Editing a nanobody against a Rhizobium DUF982 protein

The nanobody covers a mostly helical surface on its target, a DUF982 domain-containing protein from an unclassified Rhizobium. This patch mixes charged and hydrophobic side chains and takes in nearby loops and the amino terminus.

Target sequence: MNANFNRPVYLKERDSLVREIISLADAIDFLEDWPERERDITHEATLKTCYMAHDGHKPLEVARDAIRAFGNKKGILMKQPAIQPWMIKTPAGGGRVSA

Starting nanobody: QVQLQESGGGLVMTGGSLRLSCAVSGRTSGVRAVAWFRQAPGKEREFVSGMYLRVGLTYSADSVKDRFTISRDKTKNTVYLQMNSLKPEDTAVYYCAAGKSVGGFTISNPDYYSYWGQGTQVTVSS

Folding the sequences together gives this model.
Amino acid sequence: MNANFNRPVYLKERDSLVREIISLADAIDFLEDWPERERDITHEATLKTCYMAHDGHKPLEVARDAIRAFGNKKGILMKQPAIQPWMIKTPAGGGRVSA
Amino acid sequence: QVQLQESGGGLVMTGGSLRLSCAVSGRTSGVRAVAWFRQAPGKEREFVSGMYLRVGLTYSADSVKDRFTISRDKTKNTVYLQMNSLKPEDTAVYYCAAGKSVGGFTISNPDYYSYWGQGTQVTVSS
């Protein structure tokens, strides 16, 4: 079962967009989309942790902490942006908002 | 979509080994996990072993974890199941399955997988 975090994680993307990570699925989608040439031990460990939590082998909050720490280490961790009416949300994934 | 072709099944004596192959082809972008399931006559299909392809994280059912190893050849887009120390209770049709999203199901749940091979028979004789 896909699980929602207690609090979202906001990560900077290209084009001044912010990706809202609401759930394990969102975190895994973000990490799977990470550029192949930029993958390193930090990326691999974070993605493994998220998959382990998804399969019930680690607590959900450990996965949230891992994706947050990944964002911090890569310099892309953002504060929650101000919400605008045009910021579109999807049930299966977090919305994207301007930074 | 995604096509899966199993091979490597056959008849083997107790204590023997087999290596199953699962060739993954078609629109494979976004395939995140490949797993082996098996079904013996009169029994439910059961999880054997699975792999998250990007990170190589693997899980195996307790009944096989010390004897079976899932692995991958990235250059051939092929996933393998090395089966050692085979027992008569391993006799089954073995299926390869692929999933593109994590959804709400775990890697061991057959509902995770949208794509299935036709199966290959493994028979372990005493």

All structures and binding outcomes here are computed, not measured. Residues are numbered sequentially along each chain, not by an antibody scheme. Every edit is made in the binder and compared with the best design so far.

1. Is Arg54Ala, in CDR2, likely to strengthen binding? Result: Yes, likely, and the edit is carried forward. Arginine forms salt bridges with target Glu32 and Glu36 and rests against target Leu47, but it also lies against the target's positively charged Arg39. Alanine only grazes this area. Relief from charge repulsion or crowding may outweigh the lost salt bridges.

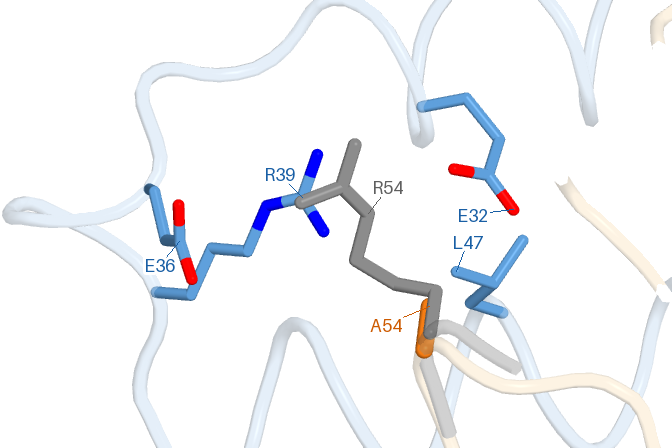
Arg54Ala, with the old side chain gray, the new one orange, and target Glu32, Glu36, Arg39 and Leu47 blue. Only one of the repeated predictions is pictured each time, with dashes for its possible hydrogen bonds; the text counts only contacts that most of the models share.

2. In which direction does Tyr52Asn, in CDR2, shift predicted affinity? Result: Downward; affinity likely drops sharply. The tyrosine lies against target Tyr51 and Asp55 and hydrogen bonds to that aspartate. The variant cannot be placed reliably on the target, perhaps because asparagine has neither the ring's reach nor its broad surface.

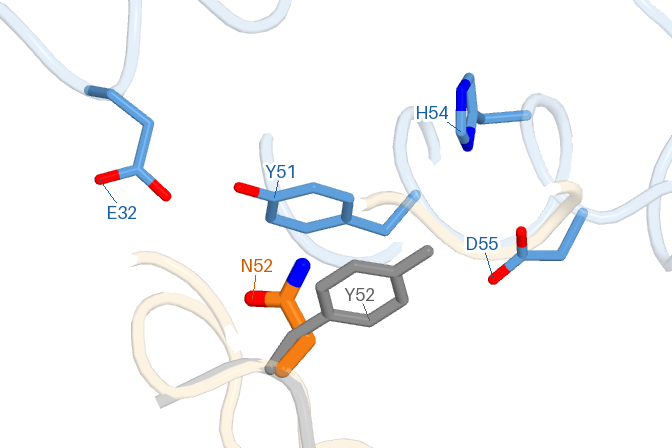
Tyr52Asn overlaid on the earlier pose, with target Tyr51, His54 and Asp55.

3. Does Arg32Tyr, in CDR1, strengthen or weaken the modelled complex? Result: It is predicted to strengthen it, and joins Arg54Ala in the best design so far. Arginine's salt bridge to target Asp29 becomes a hydrogen bond, while tyrosine keeps contact with target Glu32 and adds target Ile28. Binder Ser101 also gains a hydrogen bond to target Asp29. The ring plausibly suits a site where a hydrophobic side chain adjoins an acidic one.

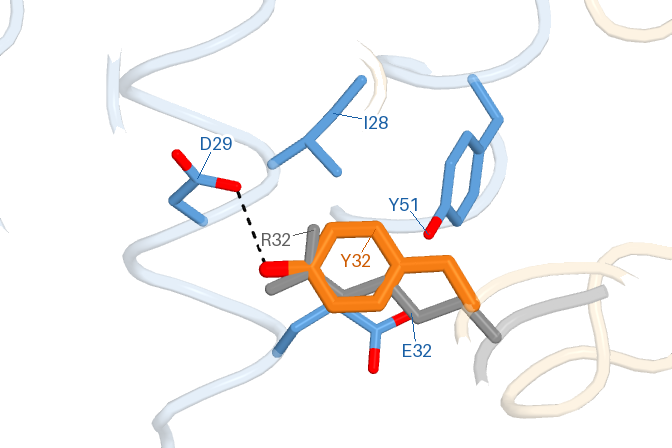
Arg32Tyr with target Ile28, Asp29, Glu32 and Tyr51.

4. Is Tyr52Ile likely to strengthen binding? Result: No, it probably weakens it greatly. Tyrosine's contacts with target Tyr51 and Asp55 give way to an uncertain placement of the binder. Isoleucine has no ring or hydroxyl, which suggests that hydrophobicity alone is insufficient here.

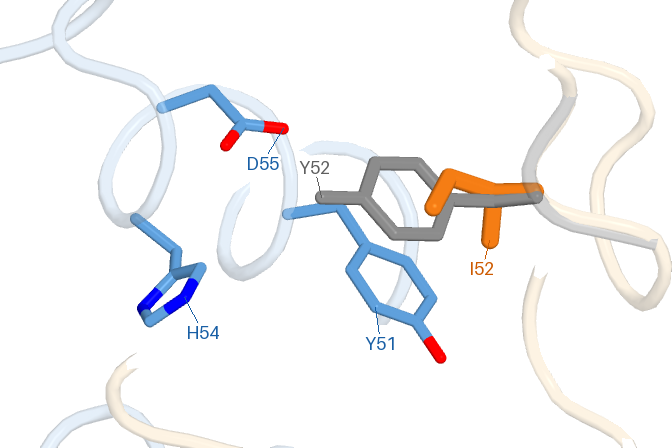
Tyr52Ile overlaid on the earlier pose, with target Tyr51, His54 and Asp55.

5. Which way does Gly103Asn, in CDR3, move predicted affinity? Result: Neither way; affinity is likely about unchanged, and glycine stays. Glycine brushes target Asn2, Ala25 and His54, and asparagine brushes only the alanine. The added amide seems to find no partner.

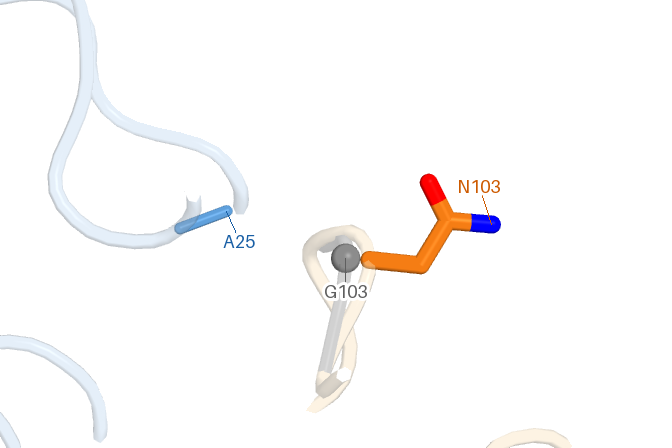
Gly103Asn beside target Ala25.

6. Does Thr106Glu, in CDR3, strengthen or weaken the complex? Result: It is predicted to weaken it greatly. Threonine sits against target Asp55, whereas glutamate merely skims target Met1 and His54. Binder Tyr59 gains a hydrogen bond to target Asp55, but binder Val55, Leu57 and Ser101 lose contact with target Glu44, Lys48 and Asp29, respectively. A negative charge near target Asp55 may unsettle the wider interface.

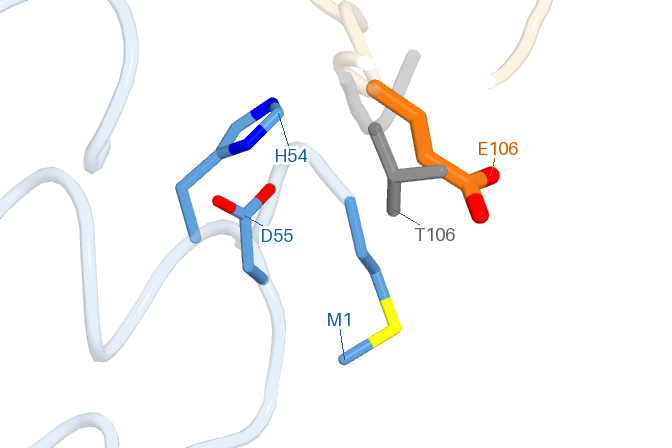
Thr106Glu with target Met1, His54 and Asp55.

7. Is Thr106Asp likely to strengthen binding? Result: No, it probably weakens it severely. Aspartate is closer in size to the threonine that contacts target Asp55, yet no dependable bound arrangement emerges. Both acids fit the idea of charge repulsion, although losing threonine's shape could also matter.

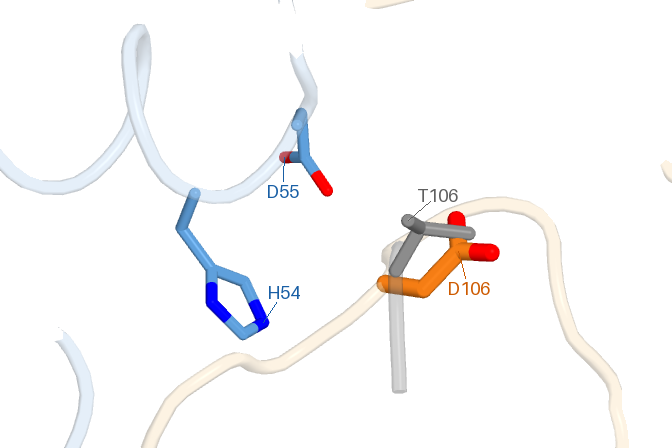
Thr106Asp overlaid on the earlier pose, with target His54 and Asp55.

8. In which direction does Tyr52Leu shift predicted affinity? Result: Downward, likely by a large margin. Leucine branches differently from isoleucine but also leaves the binder's position unresolved. Apparently neither aliphatic shape replaces a flat, hydrogen-bonding side chain against target Tyr51 and Asp55.

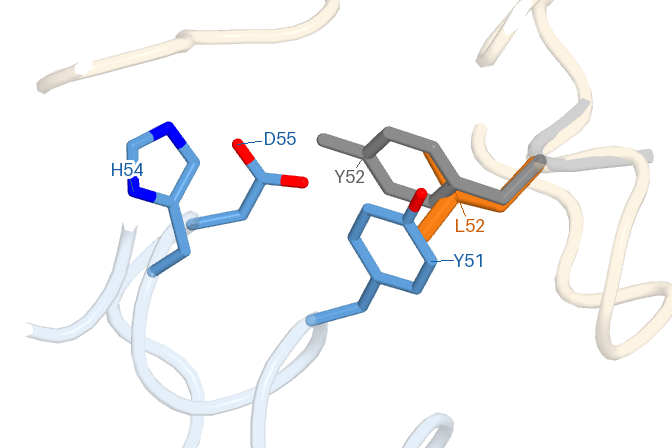
Tyr52Leu overlaid on the earlier pose, with target Tyr51, His54 and Asp55.

9. Does Ala54Leu strengthen or weaken the complex? Result: It is expected to weaken it. Leucine presses on target Arg39 and Leu47, which alanine hardly reaches. Meanwhile, binder Tyr32 loses its contact with target Ile28 and its hydrogen bond to target Asp29, and binder Leu57 leaves target Lys48. Extra bulk here may shift the binder away from more useful contacts.

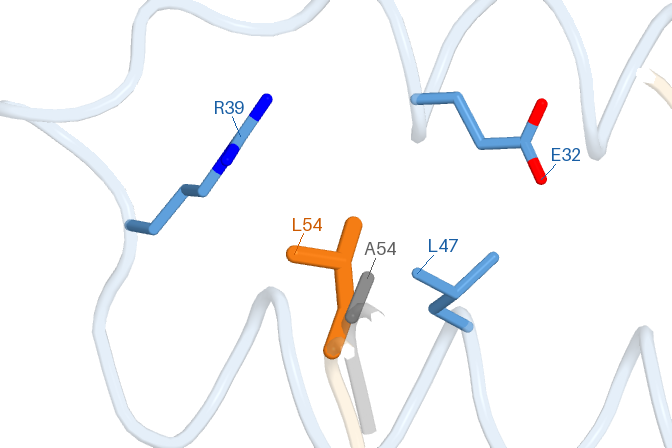
Ala54Leu with target Glu32, Arg39 and Leu47.

10. Is Phe105Leu, in CDR3, likely to strengthen binding? Result: No, it is probably neutral, and phenylalanine stays. Both residues hydrogen bond to target His54 through their backbone, an interaction that can survive a change of side chain.

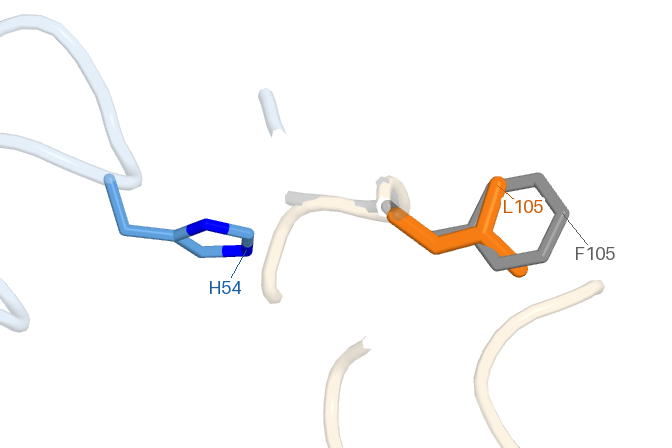
Phe105Leu beside target His54.

11. Which way does Tyr52Asn move predicted affinity now that the binder carries Tyr32? Result: Downward; affinity again likely falls steeply. Without the ring against target Tyr51 and Asp55, no trustworthy model of the complex emerges. The CDR1 tyrosine does not appear to compensate for the one removed from CDR2.

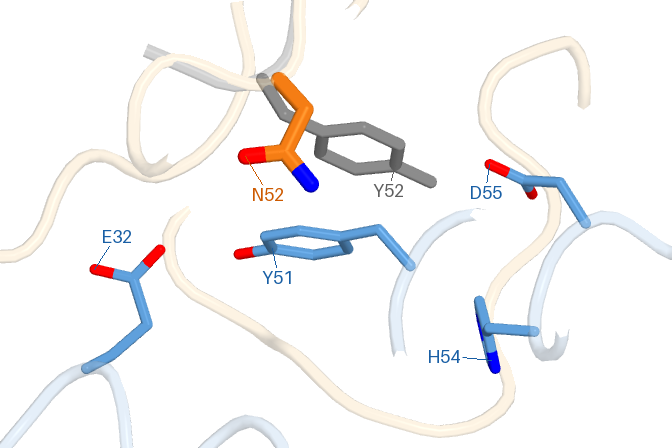
Tyr52Asn overlaid on the earlier pose, with target Glu32, Tyr51, His54 and Asp55.

12. Does Ala54Tyr strengthen or weaken the complex? Result: It is predicted to weaken it greatly. Unlike alanine, tyrosine settles against target Arg39 and His43, but binder Val55, Leu57 and Tyr59 lose their respective contacts with target Glu44, Lys48 and Asp55. Arginine, leucine and tyrosine all fare worse than alanine, so size offers a more general explanation than charge.

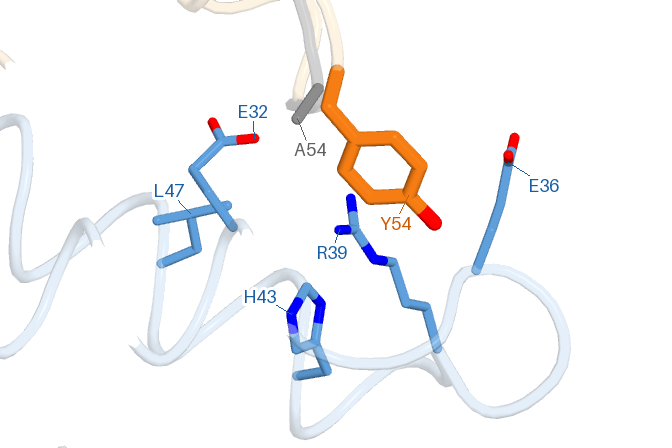
Ala54Tyr with target Arg39, His43 and Leu47.

13. Is Val55Arg, in CDR2, likely to strengthen binding? Result: No, it probably weakens it drastically. Valine nestles among target Glu44, Leu47, Lys48 and Tyr51, while the arginine variant has no reliable placement. A long, positive side chain may fit this spot poorly and repel target Lys48, despite the nearby glutamate.

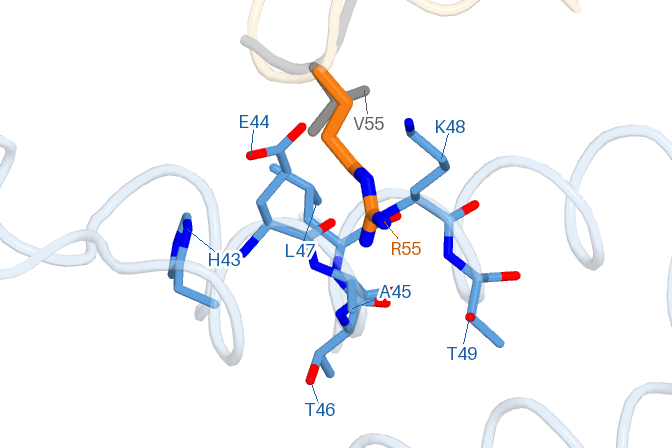
Val55Arg overlaid on the earlier pose, with target His43 through Thr49.

14. In which direction does Val102Ser, in CDR3, shift predicted affinity? Result: Downward; affinity likely drops. Valine rests on target Ala25 and His54, which serine scarcely meets, and binder Leu57 also loses contact with target Lys48. The smaller, polar serine probably supplies too little nonpolar surface.

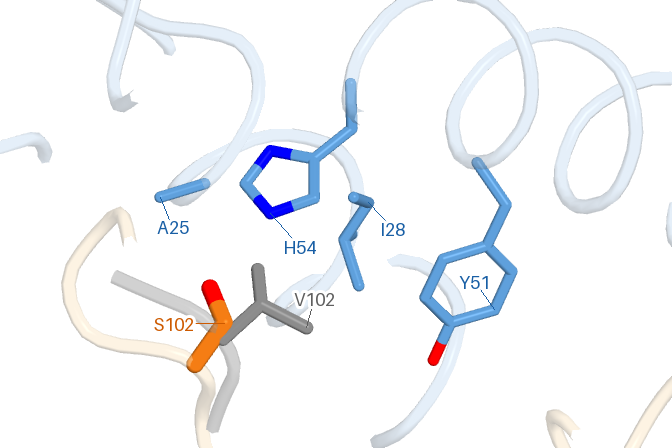
Val102Ser with target Ala25, Ile28, Tyr51 and His54.

15. Does Tyr32Ala strengthen or weaken the complex? Result: It is expected to weaken it greatly. Alanine gives up the contact with target Ile28 and the hydrogen bond to target Asp29, and only grazes target Glu32 and Tyr51. Binder Ser101 and Val102 also part from target Asp29 and Ala25, respectively, suggesting that the tyrosine helps seat CDR3.

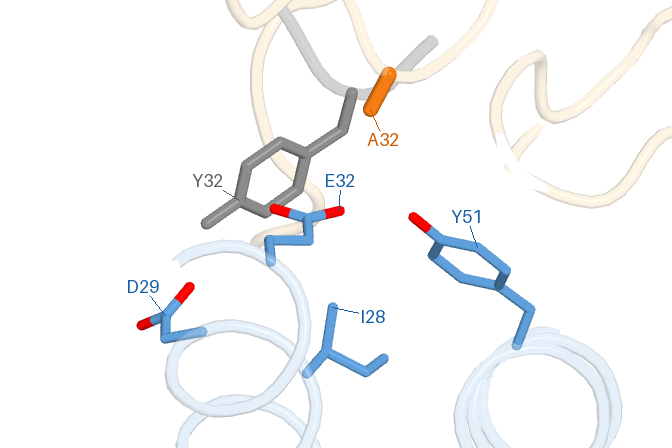
Tyr32Ala with target Ile28, Asp29, Glu32 and Tyr51.

16. Is Tyr32Val likely to strengthen binding? Result: No, it probably weakens it sharply. Valine keeps only the contact with target Glu32. The hydrogen bonds from binder positions 32 and 101 to target Asp29 disappear, and binder Val55 loses target Glu44 and Tyr51. Binder Tyr52 gains a hydrogen bond to target His54 and binder Val102 reaches target Ile28, but these gains apparently cannot replace tyrosine's length and hydroxyl.

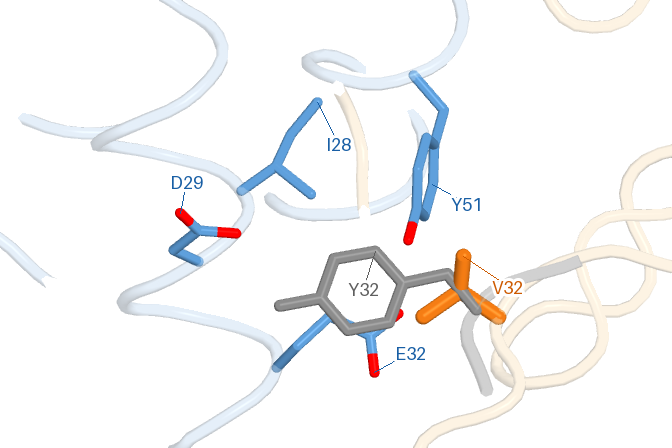
Tyr32Val with target Ile28, Asp29, Glu32 and Tyr51.

17. Which way does Leu57Ile, in CDR2, move predicted affinity? Result: Downward; affinity likely falls. Leucine spans target Lys48 and Met52, whereas isoleucine meets only the lysine. Binder Val55 also loses target Glu44, and binder Ile107 loses its backbone hydrogen bond to target Asp55. Leucine and isoleucine are isomers, so shape is the likely cause.

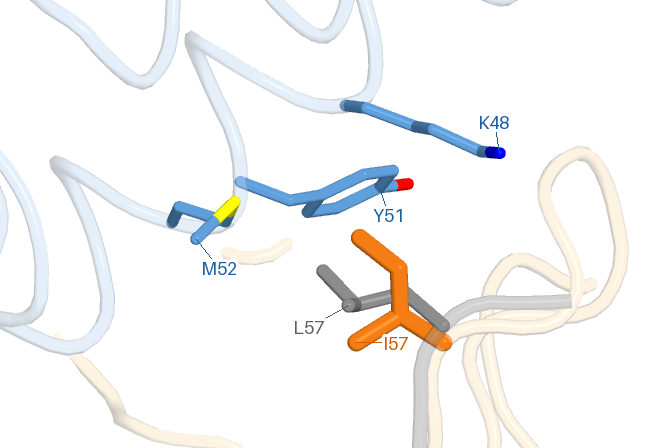
Leu57Ile with target Lys48, Tyr51 and Met52.

18. Does Leu57Val strengthen or weaken the complex? Result: It is predicted to weaken it. Valine likewise keeps target Lys48 and loses target Met52. Both replacements branch next to the backbone, and leucine's more distant branch may be what lets it reach the methionine.

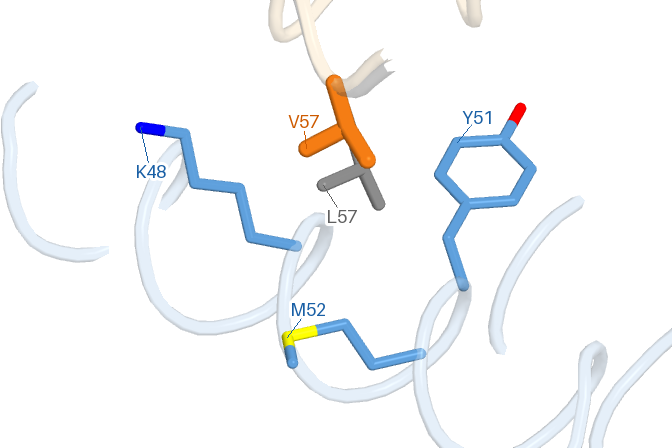
Leu57Val with target Lys48, Tyr51 and Met52.

19. Is Phe105Ala likely to strengthen binding? Result: No, it is probably neutral, and the edit is not kept. The backbone hydrogen bond to target His54 persists, and binder Val102 gains contact with target Ile28. As with leucine, the outcome suggests that the phenyl ring contributes little.

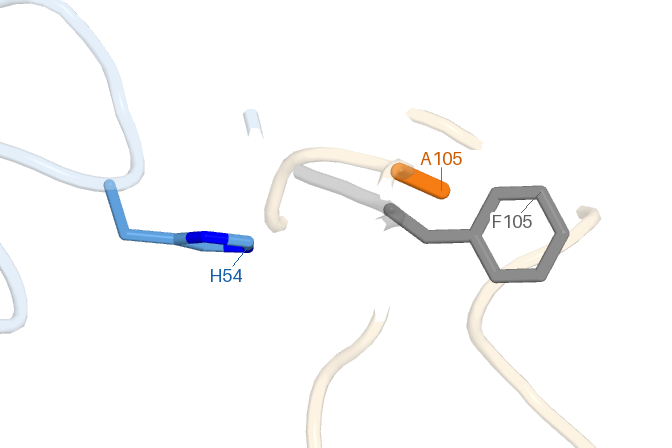
Phe105Ala beside target His54.

The best design overall carries Arg32Tyr and Arg54Ala. It is predicted to bind far better than the starting nanobody, and its interface is modelled with confidence.

Final sequence: QVQLQESGGGLVMTGGSLRLSCAVSGRTSGVYAVAWFRQAPGKEREFVSGMYLAVGLTYSADSVKDRFTISRDKTKNTVYLQMNSLKPEDTAVYYCAAGKSVGGFTISNPDYYSYWGQGTQVTVSS

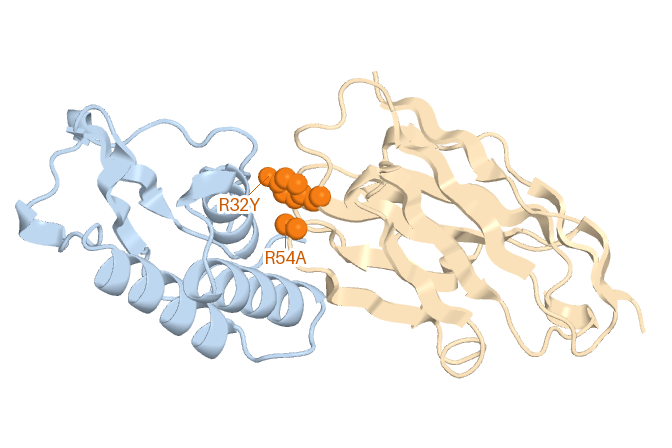
The whole final complex, with the target pale blue, the binder pale orange, and binder Tyr32 and Ala54 as orange spheres.

Against this target, the predictions favor tyrosines at binder positions 32 and 52, each combining ring packing with a hydrogen bond to a target aspartate, Asp29 and Asp55 respectively. They also favor fitted hydrophobic side chains on the binder: compact Val55 among target Glu44, Leu47, Lys48 and Tyr51, Leu57 reaching target Met52, and Val102 against target Ala25 and His54. Binder position 54, near target Arg39, does best with the small alanine among the residues tried.

Binder Tyr59, Thr106 and Ile107 gather around target Asp55, and the CDR3 backbone hydrogen bonds to target Met1, His54 and Asp55. Binder positions 103 and 105 tolerate the edits tried, without predicted gain. In the binder, the predictions argue against acids at 106, bulk at 54, arginine at 55, serine at 102, branching next to the backbone at 57, and smaller, nonaromatic replacements at 32 or 52.